# Substitutions in a minibinder against the penicillinase repressor

Our target is the penicillinase repressor from Bacillota: MKYKKLTQSQLHIMKILWNEKKPMIASDFVQLDSSLNLNSVQSALRSLLKKNYIEVSDIVYSGKVLTRSYIPVVSSEDYASENINGVVKDLLSSNILFQYVESENDIEVIERLQKKLEERKKALERKS

We start from this 84-residue minibinder: SLKASIEFLIEILEILESGYKKGNDVPKVLDDAQRLLETSFILFGRDNPDLIEIQKLHDSPSRDDKLEFFKKMIAFLKRKAAEQ

Predicted complex (target, then binder):
């Protein structure tokens, strides 16, 4: 997968960032979701920064203290596309899919798969 | 493209649905399906009523509900691919 794996808490933080569509400081997350606490949010933000999912947008005041605001570097669309591609790769590498293809008696199902594979092969041949 | 990835996934899911109807067990596919559901919630909204129903079907221990999961997930993806 192109992007490092996220924990559920890290993914939760990313979902908030993607939905809000503005730079956010750590306290903003706590204000939006009362189940979150500031220390957990800051820990998740530090991990997301290390994983290159977010970057610092600015340094701003939160009360009397300077703090970082964050924006996503990885878009929800890019994350989703890479996850879908990862699921496809996992399914294609599975012995289960091979077994299902061998047991499939409906030639229309097999012909649709064959057509998609030919389309992909032709696309690769054009790139040379 | 996202559309092409969804379309190829649909074809794979239809083969897996057919095998599951025949009695094959696919525990790994169900784990990968959870990843797919989470990705779909990100793309199409946490409050999407179709995805909420699909999640319940995935989580049910009932084999009939898991078959319905495949049917509804495939239908949902087909609609979203057409919108792309």
């Amino acid at each position: 997968m192109k992007y490092k794996k996220l924990t559920q808490s890290q993914l939760h933080i990313m979902k908030i960032l993607w939905n809000e569509k503005k730079p956010m400081i750590a306290s903003d997350f706590v204000q939006l979701d009362s189940s979150l606490n500031l220390n957990s949010v800051q820990s998740a933000l530090r991990s997301l920064l290390k994983k290159n999912y977010i970057e610092v947008s600015d340094i701003v005041y939160s009360g009397k203290v300077l703090t970082r605001s964050y924006i996503p570097v990885v878009s929800s669309e890019d994350y989703a596309s890479e996850n879908i591609n990862g699921v496809v790769k996992d399914l294609l590498s599975s012995n289960i899919l091979f077994q299902y293809v061998e047991s499939e008696n409906d030639i229309e199902v097999i012909e649709r798969l064959q057509k998609k594979l030919e389309e992909r092969k032709k696309a690769l041949e054009r790139k040379s | 493209s996202l559309k092409a990835s969804i379309e190829f996934l649909i074809e794979i899911l239809e083969i897996l649905e057919s095998g599951y109807k025949k009695g094959n067990d696919v525990p790994k596919v169900l784990d990968d399906a959870q990843r797919l559901l989470e990705t779909s919630f990100i793309l199409f909204g946490r409050d999407n009523p179709d995805l909420i129903e699909i999640q319940k079907l995935h989580d049910s221990p009932s084999r009939d509900d898991k078959l319905e999961f495949f049917k509804k997930m495939i239908a949902f993806l087909k609609r979203k691919a057409a919108e792309q």

The structures and binding changes described here are computational predictions, not experimental observations.

## D32S

We begin in the binder's second helix with D32S, which leaves predicted affinity about the same. The aspartate sits close to the target's D90, negative charge beside negative charge. Serine removes that pairing and rests against target L91, so relieving the repulsion seems insufficient by itself. We keep the starting design.

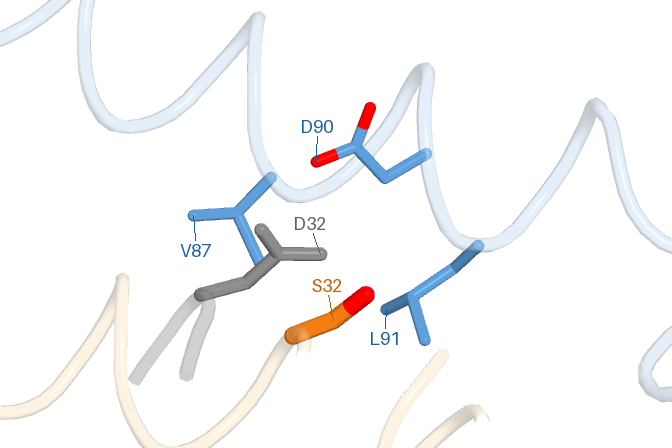
D32S, with the old side chain in gray, the new one in orange, and target V87, D90 and L91 in blue. Here and below, any dashes link polar atoms that lie close in one sampled model; a bond that most other predictions lack is treated as absent in the text.

## D32L

At the same position, D32L is predicted to bind far better. Leucine also removes the charge, but lays a larger, nonpolar side chain against target V87 and L91. Elsewhere, binder N24, D25 and R35 gain contacts. The comparison with serine suggests that hydrophobic packing makes the difference. This becomes the best design so far.

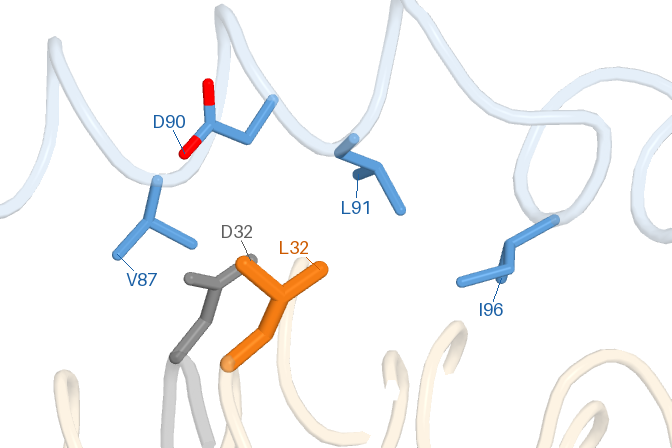
D32L beside target V87, D90, L91 and I96.

## L32G

Taking that side chain away with L32G gives a large predicted loss. Glycine loses target V87 and only grazes L91, and the binder shifts, rearranging contacts along its first helix. The missing packing is a likely cause, and glycine may also loosen the second helix. Leucine stays.

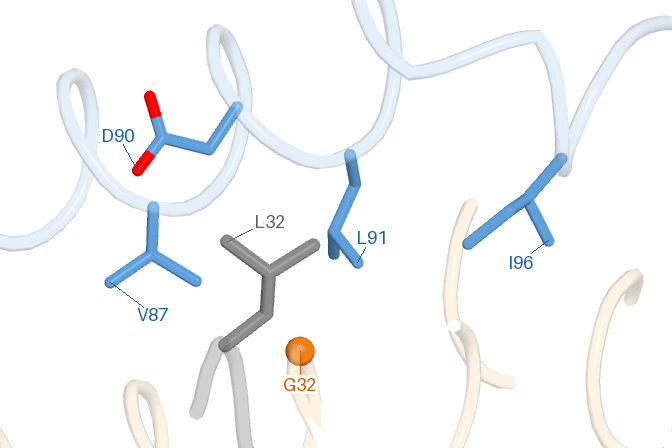
L32G with target V87, D90, L91 and I96.

## K22N

In the binder's first helix, K22N makes little difference to predicted binding. Lysine donates a hydrogen bond to target S103, whereas the shorter asparagine finds no lasting partner. That bond appears dispensable, but with nothing gained we keep K22.

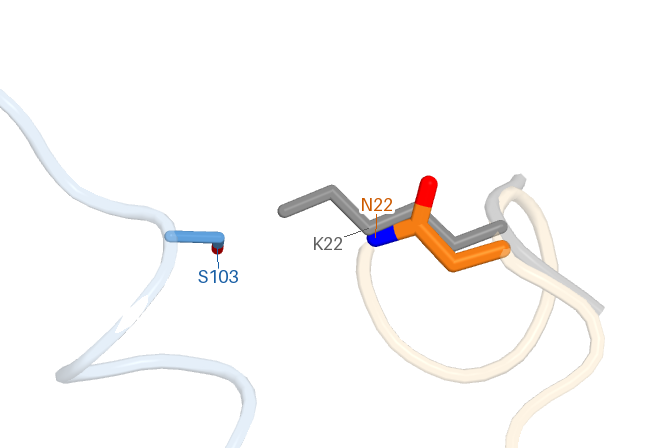
K22N near target S103.

## R46I

Now we move to the loop after the second helix, where R46I is predicted to improve binding. Arginine lies against target K15 and I16. Isoleucine keeps those contacts and adds N19, while binder I42 also settles against K15. A compact nonpolar residue may suit this patch better than a positive charge beside a lysine. The best design so far now carries D32L and R46I.

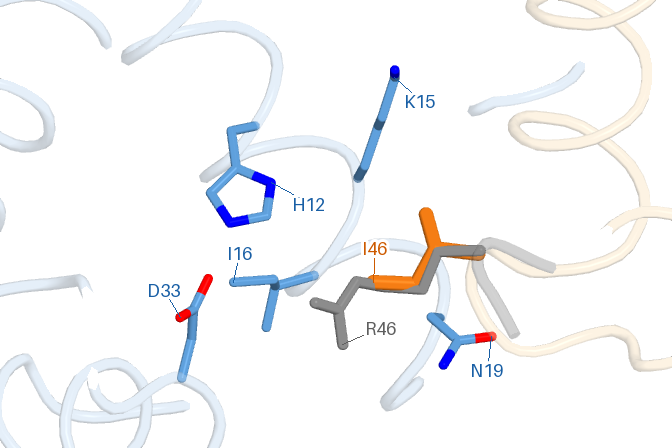
R46I among target H12, K15, I16, N19 and D33.

## D47N

One residue along, the D47N variant is predicted to bind about as well. Aspartate's hydrogen bond to target N19 gives way to a faint touch, and binder L16 loses contact with target I96. Neither interaction seems decisive here, and D47 remains.

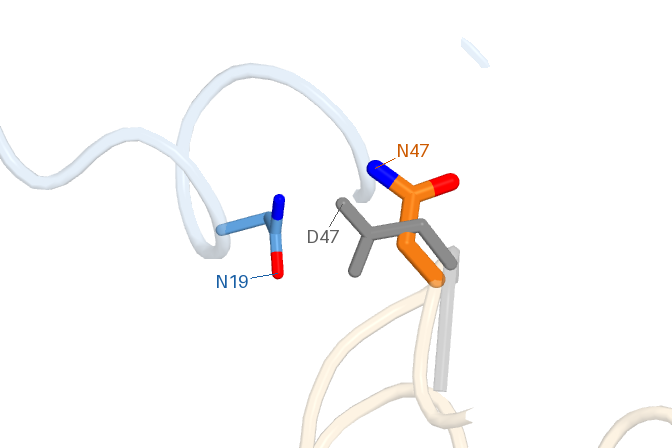
D47N next to target N19.

## L9I

Back in the first helix, predicted affinity holds steady with L9I. Both side chains lean on target I84. They have the same size and similar chemistry, and this contact apparently tolerates either branching pattern. We retain L9.

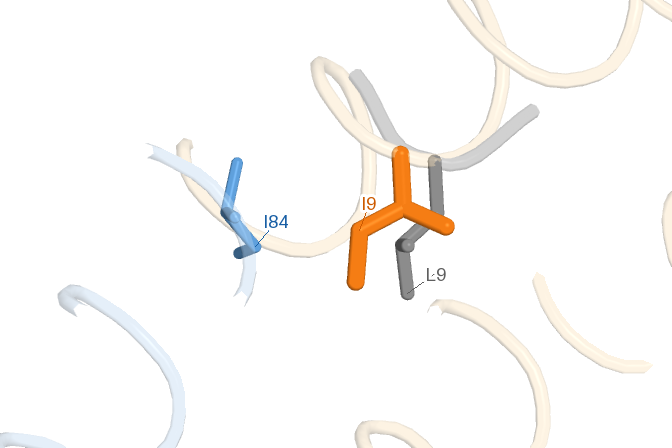
L9I beside target I84.

## I46A

Returning to the loop, we find that I46A is predicted to bind worse. Isoleucine spans target K15, I16 and N19, but alanine's methyl group only brushes K15. Being uncharged is probably not enough here: the side chain also needs reach. We keep I46.

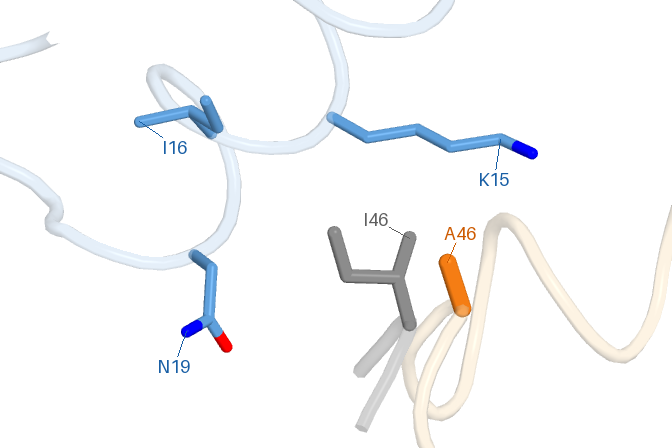
I46A with target K15, I16 and N19.

## K22N, with I46 in place

K22N comes up again, now alongside R46I, and predicted binding is again essentially unchanged. The hydrogen bond to target S103 dwindles to a marginal contact, and binder L16 parts from target I96. In both backgrounds the lysine looks replaceable, though it stays in the design.

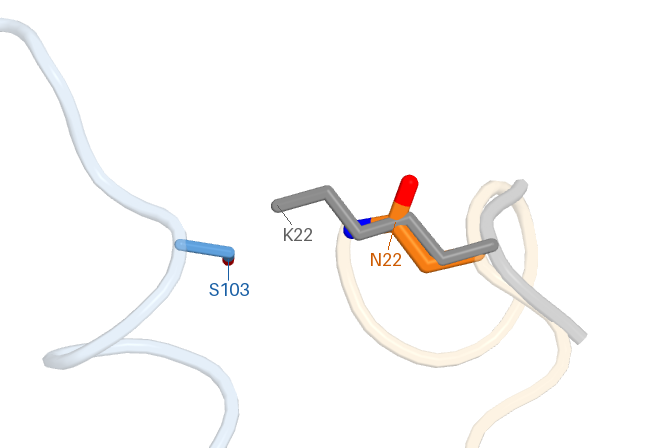
K22N and target S103.

## L43E

Near the end of the second helix, L43E makes predicted affinity far lower. Leucine nestles against target E77 and A80, while glutamate holds no stable contact. The binder gains some interactions elsewhere, but its E38 loses a salt bridge to target K15 and its T39 leaves A80. Plausibly, E77 repels the new charge and A80 offers it no polar partner. We keep leucine.

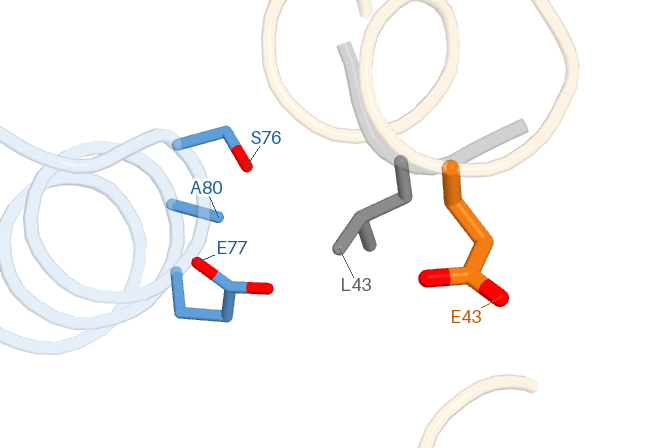
L43E facing target S76, E77 and A80.

## L32S

The L32S substitution is predicted to impair binding greatly. Serine still meets target L91 but loses V87, and the binder shifts, with its F8, I15 and L16 giving up contacts as others form. This fits the earlier serine and glycine variants: position 32 seems to need hydrophobic bulk, so L32 stays.

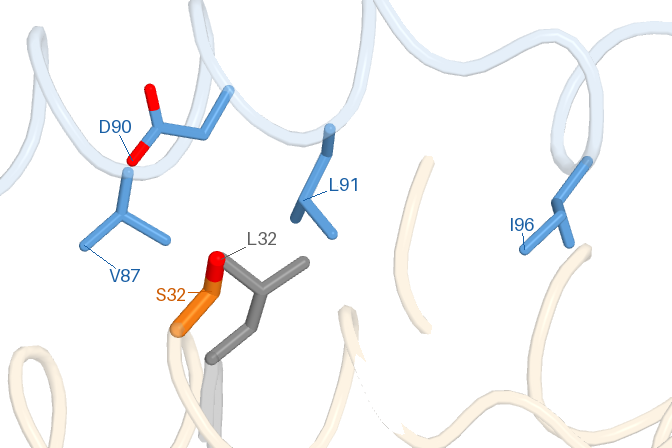
L32S beside target V87, D90, L91 and I96.

## L2K

At the start of the first helix, L2K brings no appreciable predicted change. Leucine has no persistent target contact, and lysine only skims target E77. Opposite charges are close, but no salt bridge forms. We leave this substitution behind.

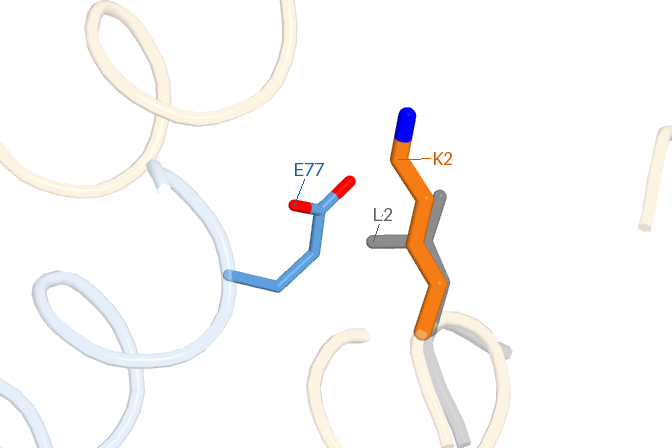
L2K near target E77.

## G45Q

In the loop after the second helix, G45Q gives a predicted loss. Either residue scarcely reaches target N19, but the neighbours change: binder E38 loses its salt bridge to target K15, I42 comes away from that same lysine, and binder I46 leaves target I16. Glycine may permit a backbone turn that positions these residues, and we keep it.

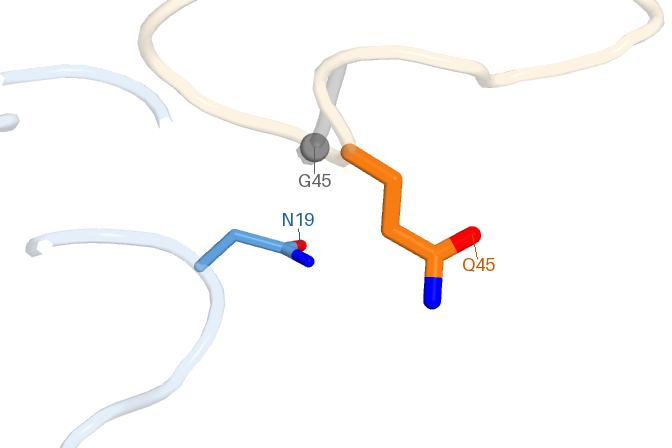
G45Q next to target N19.

## V29R

The V29R variant, in the second helix, is predicted to bind far worse. Valine sits against target I96. Arginine instead lies on target Y100 and forms a salt bridge with E104, with the whole binder docked differently. A long, charged residue probably cannot fit the valine's site, and a new salt bridge need not compensate. V29 stays.

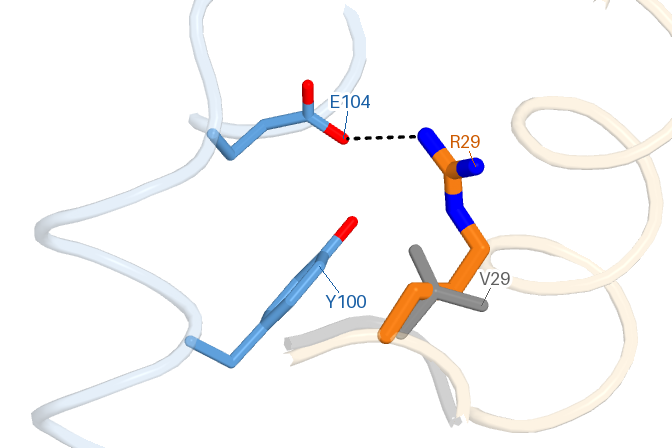
V29R with target Y100 and E104, the old binder superimposed on the new pose.

## I12T

With I12T in the first helix, predicted affinity is about level. Isoleucine only lightly touches target I84, V87, V88 and L91. Threonine does likewise, apart from I84, and binder L16 loses target I96. There seems to be little close packing at position 12 to give up. We stay with I12.

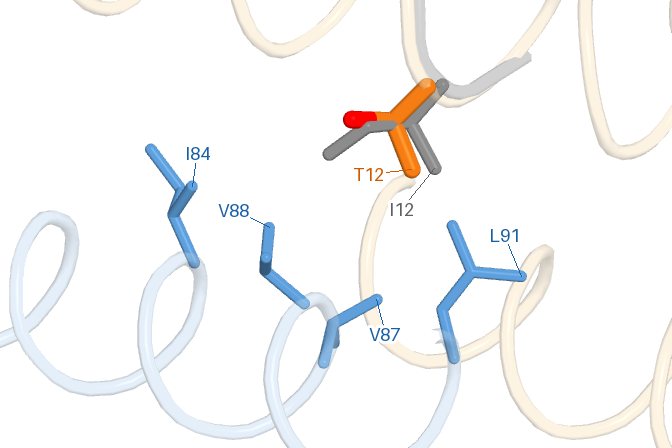
I12T among target I84, V87, V88 and L91.

## L36F

In the second helix, L36F is predicted to impair binding. Both residues contact target V87, while binder D25 loses its contact with target I96. The contacts do not clearly explain the result, although the rigid ring may be harder to accommodate. We retain L36.

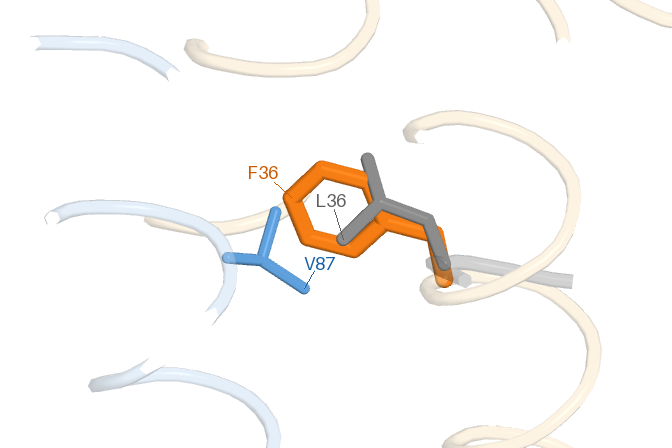
L36F beside target V87.

## L16H

L16H, in the first helix, produces a large predicted loss. Histidine still lies against target I96, but the binder shifts: its L9 and I12 gain contacts while F8, S18 and K22 lose some. Other variants shed the I96 contact at no evident predicted cost, so the trouble more likely comes from putting a polar ring in nonpolar surroundings. We keep L16.

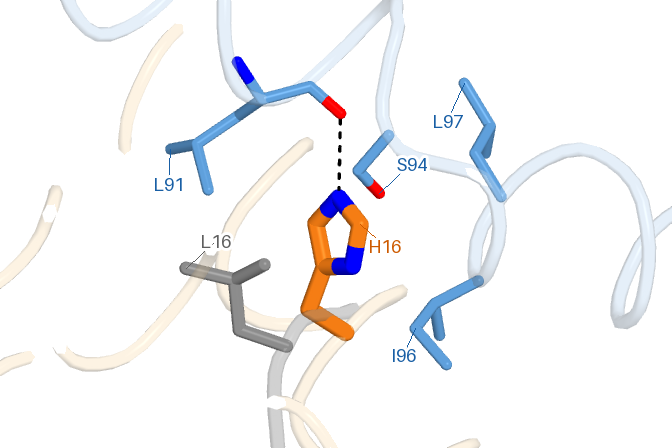
L16H with target L91, S94, I96 and L97.

## N24W

In the loop between the first two helices, N24W is predicted to leave binding much as it is. Asparagine hydrogen-bonds to target Q99, whereas tryptophan spreads over Q99, Y100 and S103 without that bond. Binder I15, L16 and K22 lose contacts, so gains and losses may cancel. N24 remains.

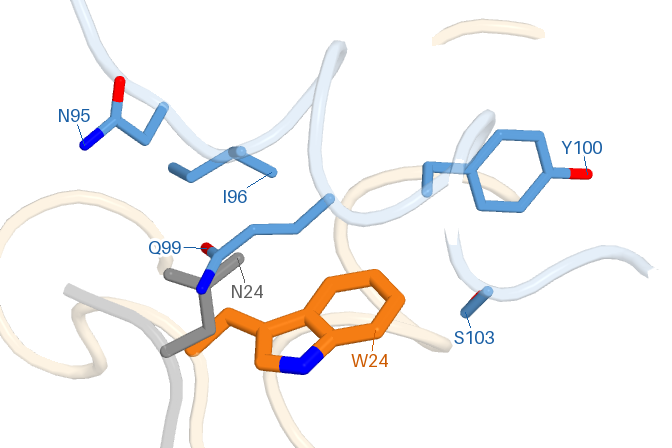
N24W among target N95, I96, Q99, Y100 and S103.

## L32Y

The L32Y variant is predicted to bind about as well as the best design so far. Tyrosine preserves the packing against target V87 and L91, extends to D90 and I96, and hydrogen-bonds to the D90 backbone. Meanwhile, binder L16 and K28 lose target I96, perhaps offsetting those additions. The site appears to accept a ring, but we keep leucine.

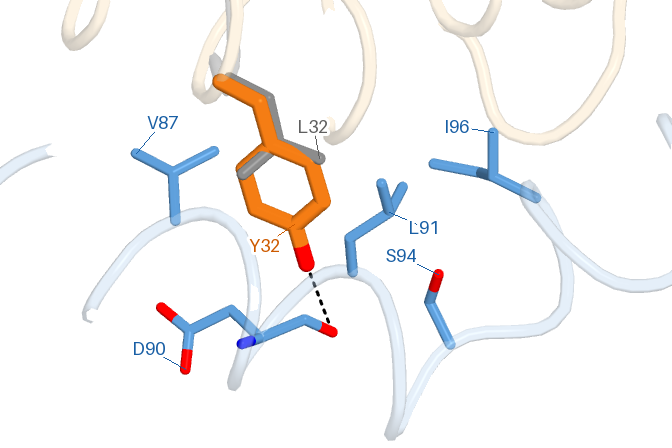
L32Y with target V87, D90, L91, S94 and I96.

## The final design: D32L and R46I

The best design overall carries D32L and R46I and is predicted to bind far better than the start, with a confidently modelled interface.

Here is its sequence: SLKASIEFLIEILEILESGYKKGNDVPKVLDLAQRLLETSFILFGIDNPDLIEIQKLHDSPSRDDKLEFFKKMIAFLKRKAAEQ

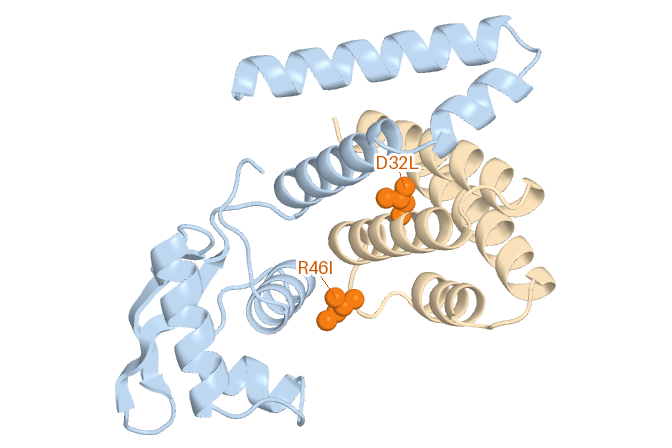
The whole final complex, with the target in pale blue, the binder in pale orange, and the D32L and R46I side chains as orange spheres.

So what does this target want from a binder? Above all, the predictions favor a substantial hydrophobic side chain at binder position 32, covering target V87 and L91. Leucine and tyrosine both serve, whereas glycine, serine and aspartate fall well short. At binder position 46, they favor isoleucine over arginine or alanine, apparently for its nonpolar reach across target K15, I16 and N19.

They also favor keeping the binder's aliphatic residues: L16 and V29 at target I96, L36 at target V87, and L43 at target E77 and A80, with glycine at position 45 in the following loop. Binder F8, E11, I15, R35, T39 and I42 contribute to the modelled interface too, though no variant tests them. Positions 2, 9, 12, 22, 24 and 47 tolerate the substitutions tried.

The predictions argue against arginine at binder position 29, glutamate at 43, histidine at 16, phenylalanine at 36 and glutamine at 45. On the whole, they favor nonpolar side chains sized to fit the target's helical surface, with charges kept out of those packed sites.